Student: The target is a peptidase M15A C-terminal domain-containing protein from a hydrothermal vent metagenome.

Target sequence: MSLIFFKMDEFVCGCGCGRNEIDPGFVAILDKIRTTYYDRPLVVTSGYRCPEWDKKVGGKGNHPTGSAVDMLVSKGTNMYDFTQACFAMGIPRVIVYRDKPHIHIDTVADKPKGVFVL

Starting minibinder: MSSSEILEKLKKSKKNLTKDEAYEILKNFFKENNLEEEFIGYLVEDSSKFEGPISPQYLKRMVIRVIEKYLNQ

Here is the predicted structure of the unmutated complex.
């Protein structure tokens, strides 16, 4: 399936290593969220992370699976609408940050469903 | 300069952006499009949280991507 709003190179590891093991199925879900439910721009701030980079930035192994993404979403109405769109697409995990203008979502296996605040 | 002209210039140039240049481009773009300026500081200043040691190409790549997303390109 061709993507409408996302390109695979948006998800390349941010450390500069060039690796990108983002799950194409996960990207398709993000593209569907954007086209069908949340008709506003979505900027990826972090997609795939190589294991070394994930550890360095304090990650817990989610982004190395290729099934996690951080995106810019302002709090309030946009975040409400974005999380509603995520739930409509079956996204089980959302992390909201008190002091950051981005949101983390993932479909990583064997982790609890929830909306978590950090 | 229009948002499309800025984007074309950035794509043609081989130069990397400094933090000040990236900030100014995004600031002007967001003001012209009435967008939330809080994102600019996070993208430019707090980049260590998702780019690590910043690659020489990070700032330009990110500025291009942001503008493209808001122009639907």
């Amino acid at each position: 399936m061709s993507l409408i709003f996302f390109k695979m190179d948006e998800f390349v590891c941010g450390c500069g290593c060039g690796r990108n093991e983002i799950d194409p199925g996960f990207v398709a879900i993000l593209d569907k969220i954007r086209t069908t439910y949340y008709d506003r721009p979505l900027v990826v701030t972090s997609g795939y992370r190589c294991p070394e980079w994930d550890k360095k930035v304090g990650g817990k192994g989610n982004h190395p699976t290729g099934s996690a993404v951080d995106m810019l979403v302002s709090k309030g109405t946009n975040m409400y609408d974005f999380t509603q769109a995520c739930f409509a697409m079956g996204i089980p995990r959302v992390i909201v940050y008190r002091d950051k203008p981005h949101i983390h979502i993932d479909t990583v296996a064997d982790k609890p469903k929830g909306v978590f605040v950090l | 300069m229009s948002s499309s002209e800025i984007l074309e210039k950035l794509k043609k140039s081989k130069k990397n952006l400094t933090k000040d240049e990236a900030y100014e481009i995004l600031k002007n773009f967001f003001k012209e499009n009435n967008l939330e300026e809080e994102f600019i500081g996070y993208l430019v200043e707090d980049s260590s949280k998702f780019e690590g040691p910043i690659s020489p190409q990070y700032l330009k790549r990110m500025v291009i991507r942001v503008i493209e997303k808001y122009l639907n390109q």

The structures and binding outcomes here are computed rather than measured, so they may be mistaken.

What happens with Phe39Ile, Tyr42Met, Glu51Met and Arg65His in the binder?

Tutor: The variant ranks about level with the start, which remains the running best. In helix 3, Phe39 lies against target Leu72, Val73, Ser74 and Pro101, whereas isoleucine only grazes Ser74. Met42 keeps target Pro101 but loses tyrosine's contact with Leu72 and hydrogen bond to His102. Met51 and His65 hardly reach the target, and the binder shifts. These thinner contacts don't explain the tie.

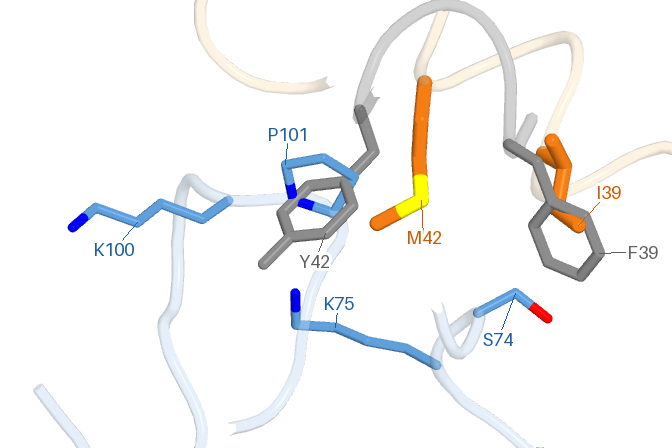
Tyr42Met and Phe39Ile near target Ser74 and Pro101, with old side chains gray, new ones orange and target residues blue. Dashes in these pictures mark polar contacts in a single prediction; some don't hold up in repeat predictions, and the text doesn't count them.

Student: What about Phe39Leu, Phe50Ile, Gly52Ser and Arg65Gly?

Tutor: This one ranks lower, with no reliable placement on the target. Loop residue Phe50 loses the ring that rests on target Thr45, and Arg65 in helix 4 loses the side chain that meets target Glu10. Glycine also tends to loosen helices, but no substitution can be singled out.

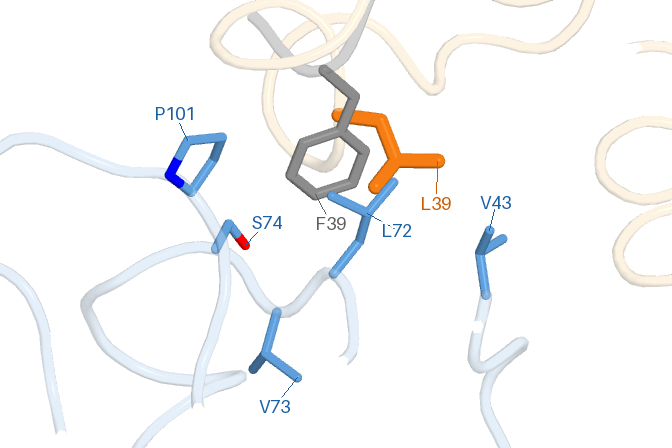
Phe39Leu, overlaid on the earlier pose, near target Leu72, Val73, Ser74 and Pro101.

Student: And Glu36Lys, Glu38Met, Lys49Tyr and Gly52Pro?

Tutor: By the model, it is less likely to bind, and its position is uncertain. Binder Glu36, in a loop, hydrogen-bonds to target Ser74 and Asn78, while Glu38 in helix 3 touches target Pro101. Both lose their negative charge. Positions 49 and 52 have little contact to lose, though proline could strain their loop.

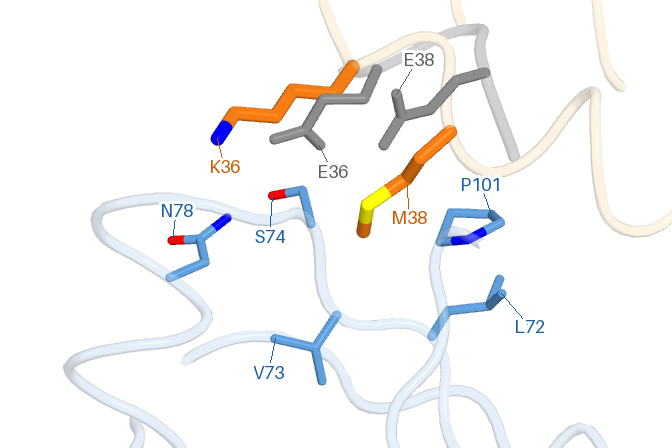
Glu38Met and Glu36Lys, overlaid on the earlier pose, near target Ser74, Asn78 and Pro101.

Student: How do Phe50Ile and Pro53Gln fare?

Tutor: The ranking is essentially unchanged, so the start stays. Gln53 gives up proline's contact with target Trp53, but Ile50 now leans on that ring. Binder Met62 takes over target Thr45 from Phe50. The hydrophobic contacts seem simply to be redistributed.

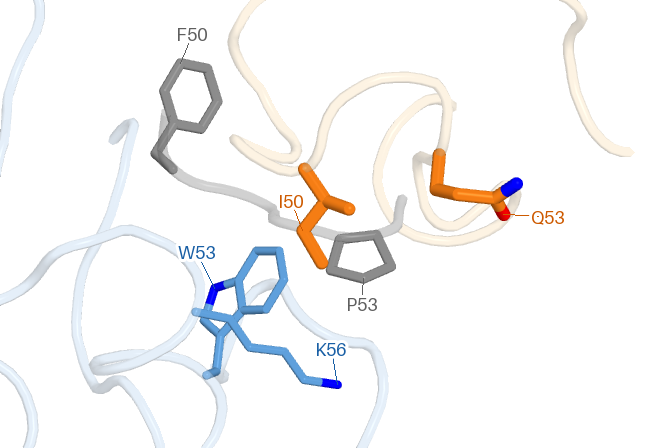
Phe50Ile and Pro53Gln near target Trp53 and Lys56.

Student: What do Phe39Tyr, Tyr42Phe, Pro56Thr and Arg65Lys do?

Tutor: The variant ranks higher and becomes the running best, carrying all four forward. Tyr39 keeps a ring against target Leu72, Ser74 and Pro101, and adds a hydrogen bond to Ser74's backbone. Phe42 cannot hydrogen-bond to target His102, but still packs there and also reaches Lys100. Lys65 adds hydrogen bonds to the backbone of target Glu10 and Val44, while position 56 stays out of contact.

The binder also shifts, bringing its Ile54 against target Cys15 and Trp53 and drawing its Val66 away from target Val43. The new backbone bonds plausibly help, but the credit belongs to the group.

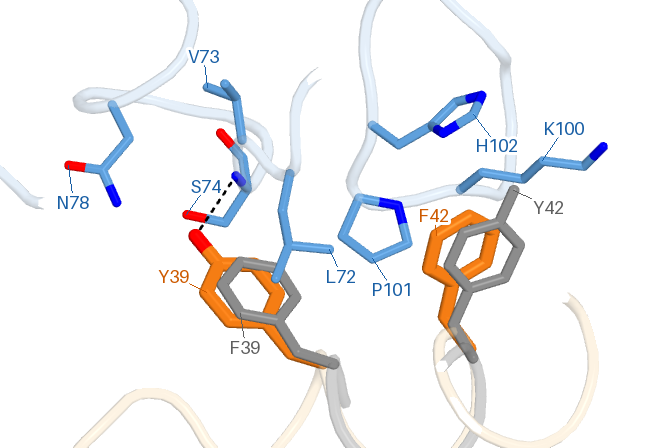
Phe39Tyr and Tyr42Phe near target Leu72, Ser74, Pro101 and His102.

Student: What comes of Glu37Leu and Leu59Val?

Tutor: They rank lower than the running best. Neither helical position touches the target steadily, before or after, yet the binder moves. Its Glu38 and Tyr39 leave target Pro101, and Tyr39 loses its backbone bond to target Ser74, although Glu38 gains a hydrogen bond to that serine. The effect may be indirect, through the binder's own packing.

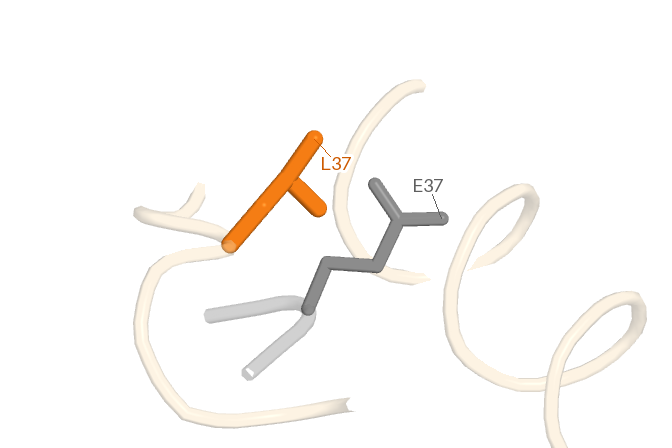
Glu37Leu, with no target residue close enough to draw.

Student: Suppose we take Lys65Trp and Lys69Ile.

Tutor: That is far less likely to bind, by the model, and no dependable complex emerges. Both lysines sit in helix 4. Besides Lys65's backbone bonds, the design has Lys69 forming a salt bridge with target Glu10, hydrogen-bonding to the backbone of Phe5 and lying along Leu42 and Val43. Lysine offers a greasy stem with a charged tip, and neither replacement supplies that tip.

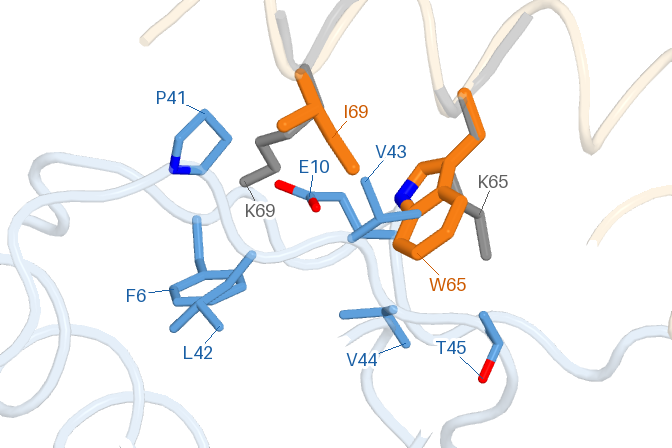
Lys69Ile and Lys65Trp, overlaid on the earlier pose, near target Glu10, Val43 and Val44.

Student: How about Glu36Asp, Phe50Met, Tyr58Phe and Tyr70Arg?

Tutor: The variant ranks lower, without a trustworthy pose. Asp36 has a shorter reach toward target Ser74 and Asn78, and Met50 removes a ring from target Trp53 and Val57. In helix 4, Phe58 lacks the hydroxyl for bonding to target Thr45's backbone, and Arg70 replaces a ring on target Pro41. Any of these could contribute.

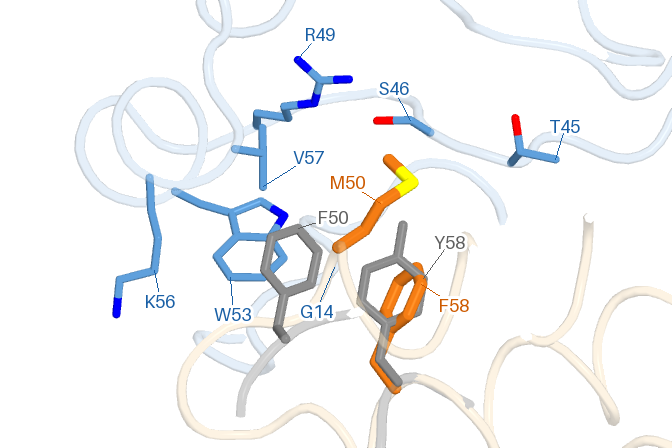
Phe50Met and Tyr58Phe, overlaid on the earlier pose, near target Thr45, Trp53 and Val57.

Student: And Glu36Tyr, Phe50Asp, Ile54Val and Tyr58Gln?

Tutor: It ranks far lower, and the model cannot place it confidently. Binder Phe50, Ile54 and Tyr58 all touch target Trp53 in the running best. Making them smaller or more polar probably leaves that large ring poorly covered. Tyr36 also replaces the acid bonded to target Ser74 and Asn78.

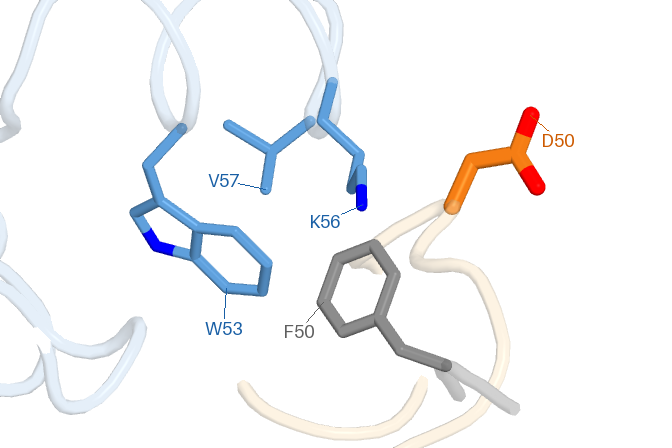
Phe50Asp, overlaid on the earlier pose, near target Trp53, Lys56 and Val57.

Student: What happens with Glu38Ala and Arg61Tyr?

Tutor: By the model, binding becomes far less likely, with no settled arrangement. Alanine shortens the side chain resting on target Pro101. Arg61 in helix 4 hydrogen-bonds to target Gly14's backbone, a link that a stiff tyrosine may struggle to reproduce.

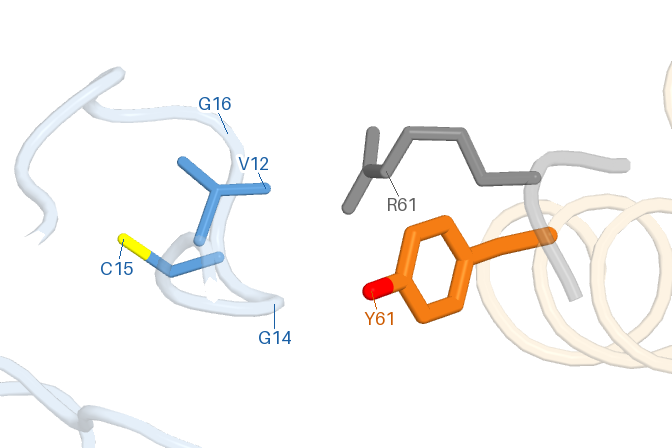
Arg61Tyr near target Val12, Gly14, Cys15 and Gly16.

Student: What of Glu36Leu, Glu38Ser, Leu43Ile and Val66Asp?

Tutor: This variant also ranks far lower, and its pose is unreliable. Leu36 cannot make glutamate's hydrogen bonds, Ser38 offers target Pro101 less surface, and Ile43 reshapes helix 3's contact with target Leu72. Asp66 puts a charge near hydrophobic target Val43, which could be costly.

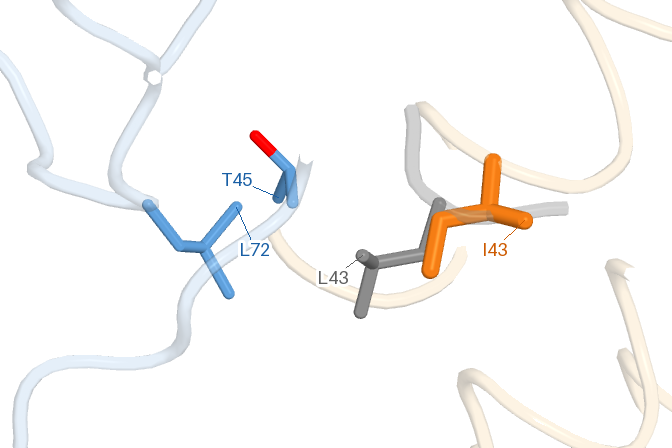
Leu43Ile, overlaid on the earlier pose, near target Thr45 and Leu72.

Student: How do Tyr39Phe, Phe42Tyr, Phe50Asn and Gln57Tyr compare?

Tutor: They rank lower. The first two restore the starting rings: position 39 loses its backbone bond to target Ser74, while Tyr42 regains the bond to target His102 but leaves Leu72. Asn50 only brushes target Trp53, binder Ile54 loses its packing as the pose shifts, and position 57 stays clear. The loop changes prevent this from being a clean test of the rings.

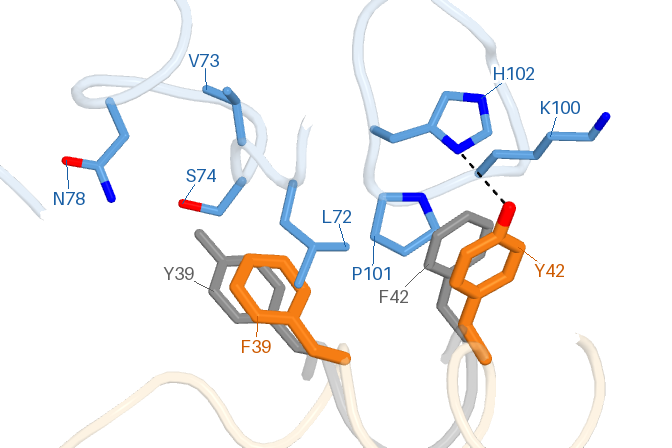
Tyr39Phe and Phe42Tyr near target Leu72, Ser74, Pro101 and His102.

Student: What about Asn16Tyr and Glu36His?

Tutor: This variant is far more likely to bind, by the model, and becomes the running best with both substitutions. Loop position 16 has no lasting target contact either way. His36 rests on target Ser74, giving up glutamate's hydrogen bonds to Ser74 and Asn78. Nearby, binder Glu38 gains a salt bridge with target Lys75 and a hydrogen bond to its backbone.

That pairing may outweigh the contacts lost, including binder Phe42's with target Lys100 and binder Ile54's with target Cys15 and Trp53. Neither substitution is tested alone, so Tyr16 may matter too.

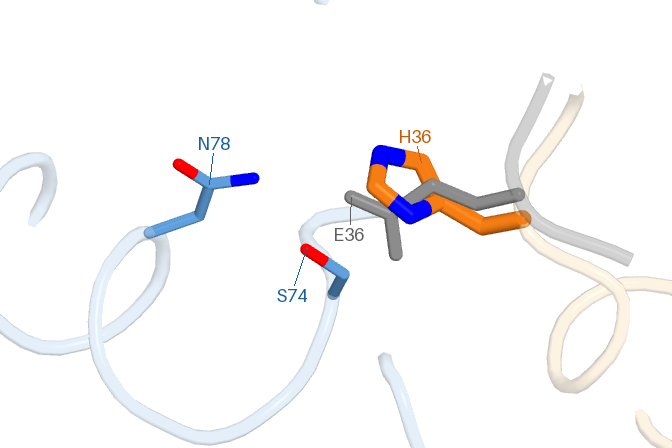
Glu36His near target Ser74 and Asn78.

Student: And Glu38Val with Glu45Asp?

Tutor: The pair ranks far below the new running best, with no convincing pose. Valine can neither pair with target Lys75's charge nor hydrogen-bond to its backbone through the side chain. Binder Glu45, also in helix 3, merely skims target Lys100, so position 38 is the likelier cause.

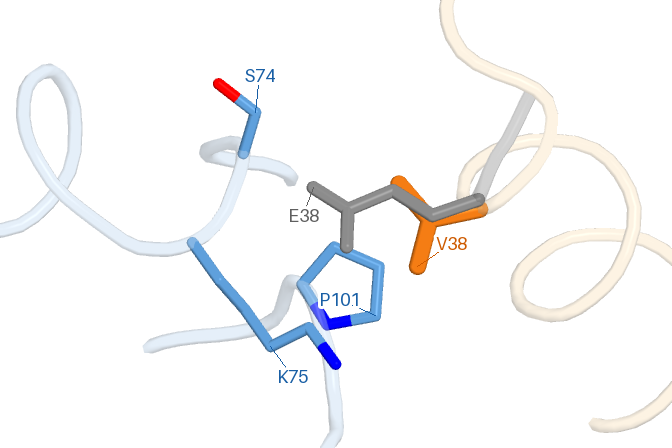
Glu38Val, overlaid on the earlier pose, near target Ser74, Lys75 and Pro101.

Student: What do Glu38Met and Phe50Leu give?

Tutor: A design far less likely to bind, by the model, and of uncertain placement. Methionine has glutamate's reach but no charge for target Lys75. Leu50 stays hydrophobic but lacks the flat face that Phe50 presents to target Trp53 and Lys56.

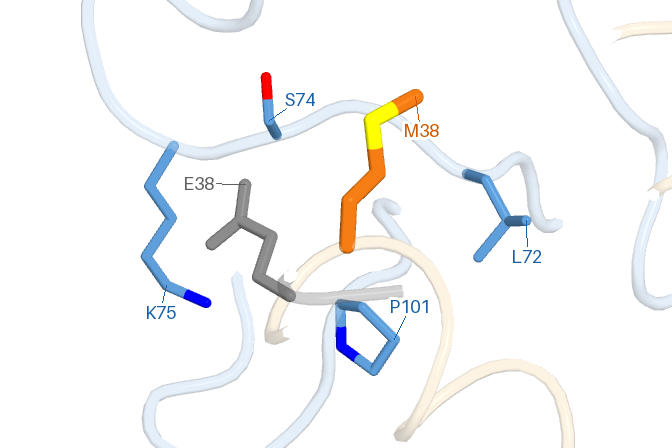
Glu38Met near target Leu72, Ser74, Lys75 and Pro101.

Student: How about Tyr39Met and Phe50Glu?

Tutor: The variant ranks far lower. Met39 still touches target Leu72, Ser74 and Pro101, but loses Val73 and the backbone hydrogen bond. Glu50 keeps target Trp53 but not Lys56, despite their opposite charges. Binder Glu38 also loses its salt bridge with target Lys75. Renewed packing by binder Phe42 and Val66 apparently cannot compensate.

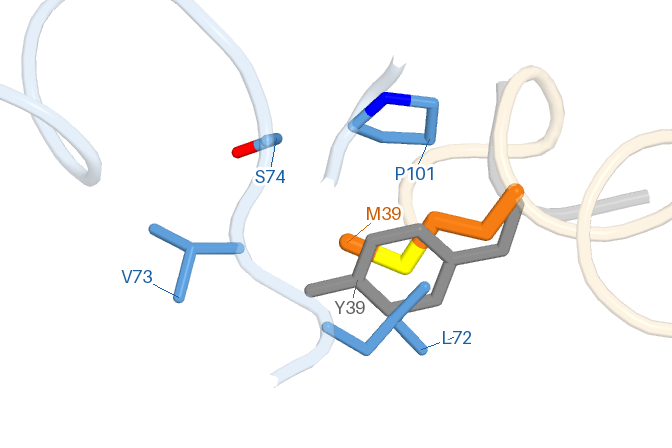
Tyr39Met near target Leu72, Val73, Ser74 and Pro101.

Student: What happens with Leu43His and Lys69Pro?

Tutor: It ranks far lower, with no well-defined complex. Histidine puts a polar ring against hydrophobic target Leu72. Proline removes the charged tip that meets target Glu10 and the Phe5 backbone, and may also distort helix 4.

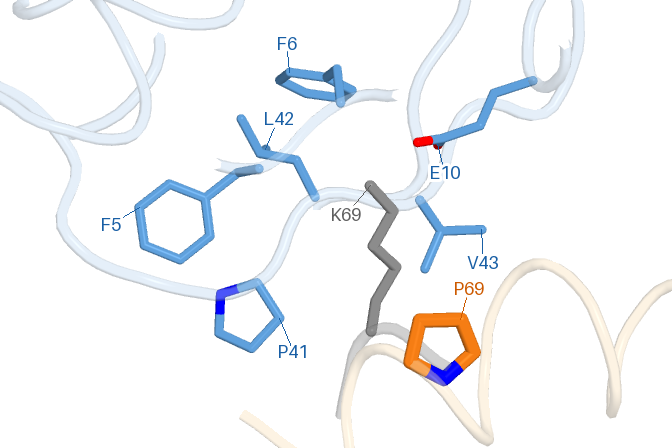
Lys69Pro, overlaid on the earlier pose, near target Phe5, Glu10, Leu42 and Val43.

Student: And Glu38Ser with Phe50His?

Tutor: Binding is far less likely, by the model, and the pose is doubtful. Serine is too short and uncharged to replace glutamate at target Lys75. His50 keeps a ring for target Trp53, but a smaller, more polar one.

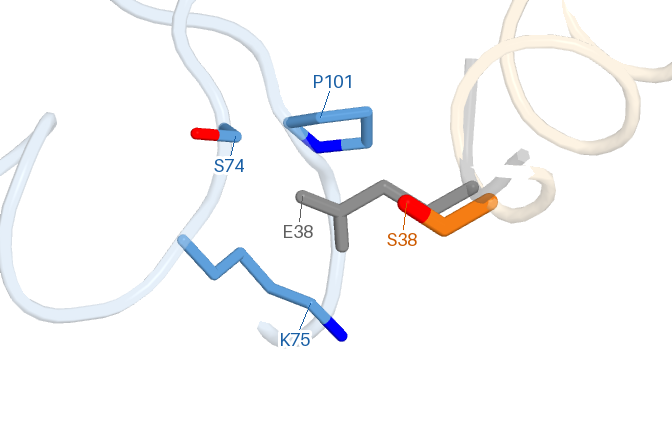
Glu38Ser, overlaid on the earlier pose, near target Ser74, Lys75 and Pro101.

Student: Which design is best overall?

Tutor: The one carrying Asn16Tyr, Glu36His, Phe39Tyr, Tyr42Phe, Pro56Thr and Arg65Lys. It ranks far higher than the start, and its predicted interface is confident.

Final sequence: MSSSEILEKLKKSKKYLTKDEAYEILKNFFKENNLHEEYIGFLVEDSSKFEGPISTQYLKRMVIKVIEKYLNQ

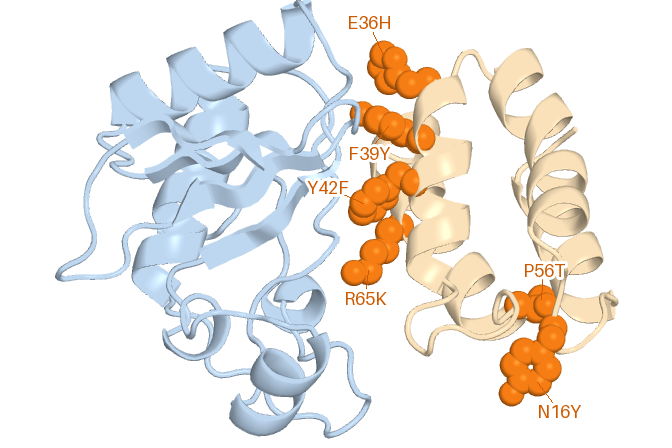
The final complex, with the target pale blue, the binder pale orange and side chains that differ from the start as orange spheres.

Student: So what does this target want from a binder?

Tutor: In helix 3, the predictions favor Tyr39, Phe42 and Leu43 covering the patch around target Leu72 and Pro101, with Tyr39's hydroxyl reaching target Ser74's backbone. Beside them, they favor His36 and an acidic Glu38 facing target Lys75.

In helix 4, they favor lysines at 65 and 69 for the target's backbone and Glu10, with Met62 on target Thr45 and Tyr70 on target Pro41 and Val43. Target Trp53 seems to prefer a hydrophobic partner such as binder Phe50, although isoleucine is tolerated in one early variant.

The predictions argue against removing Glu38's charge, making position 50 polar, replacing Lys69 with a nonpolar residue, or assuming that positions outside the interface are free to change. Since every variant combines substitutions, each preference remains an inference.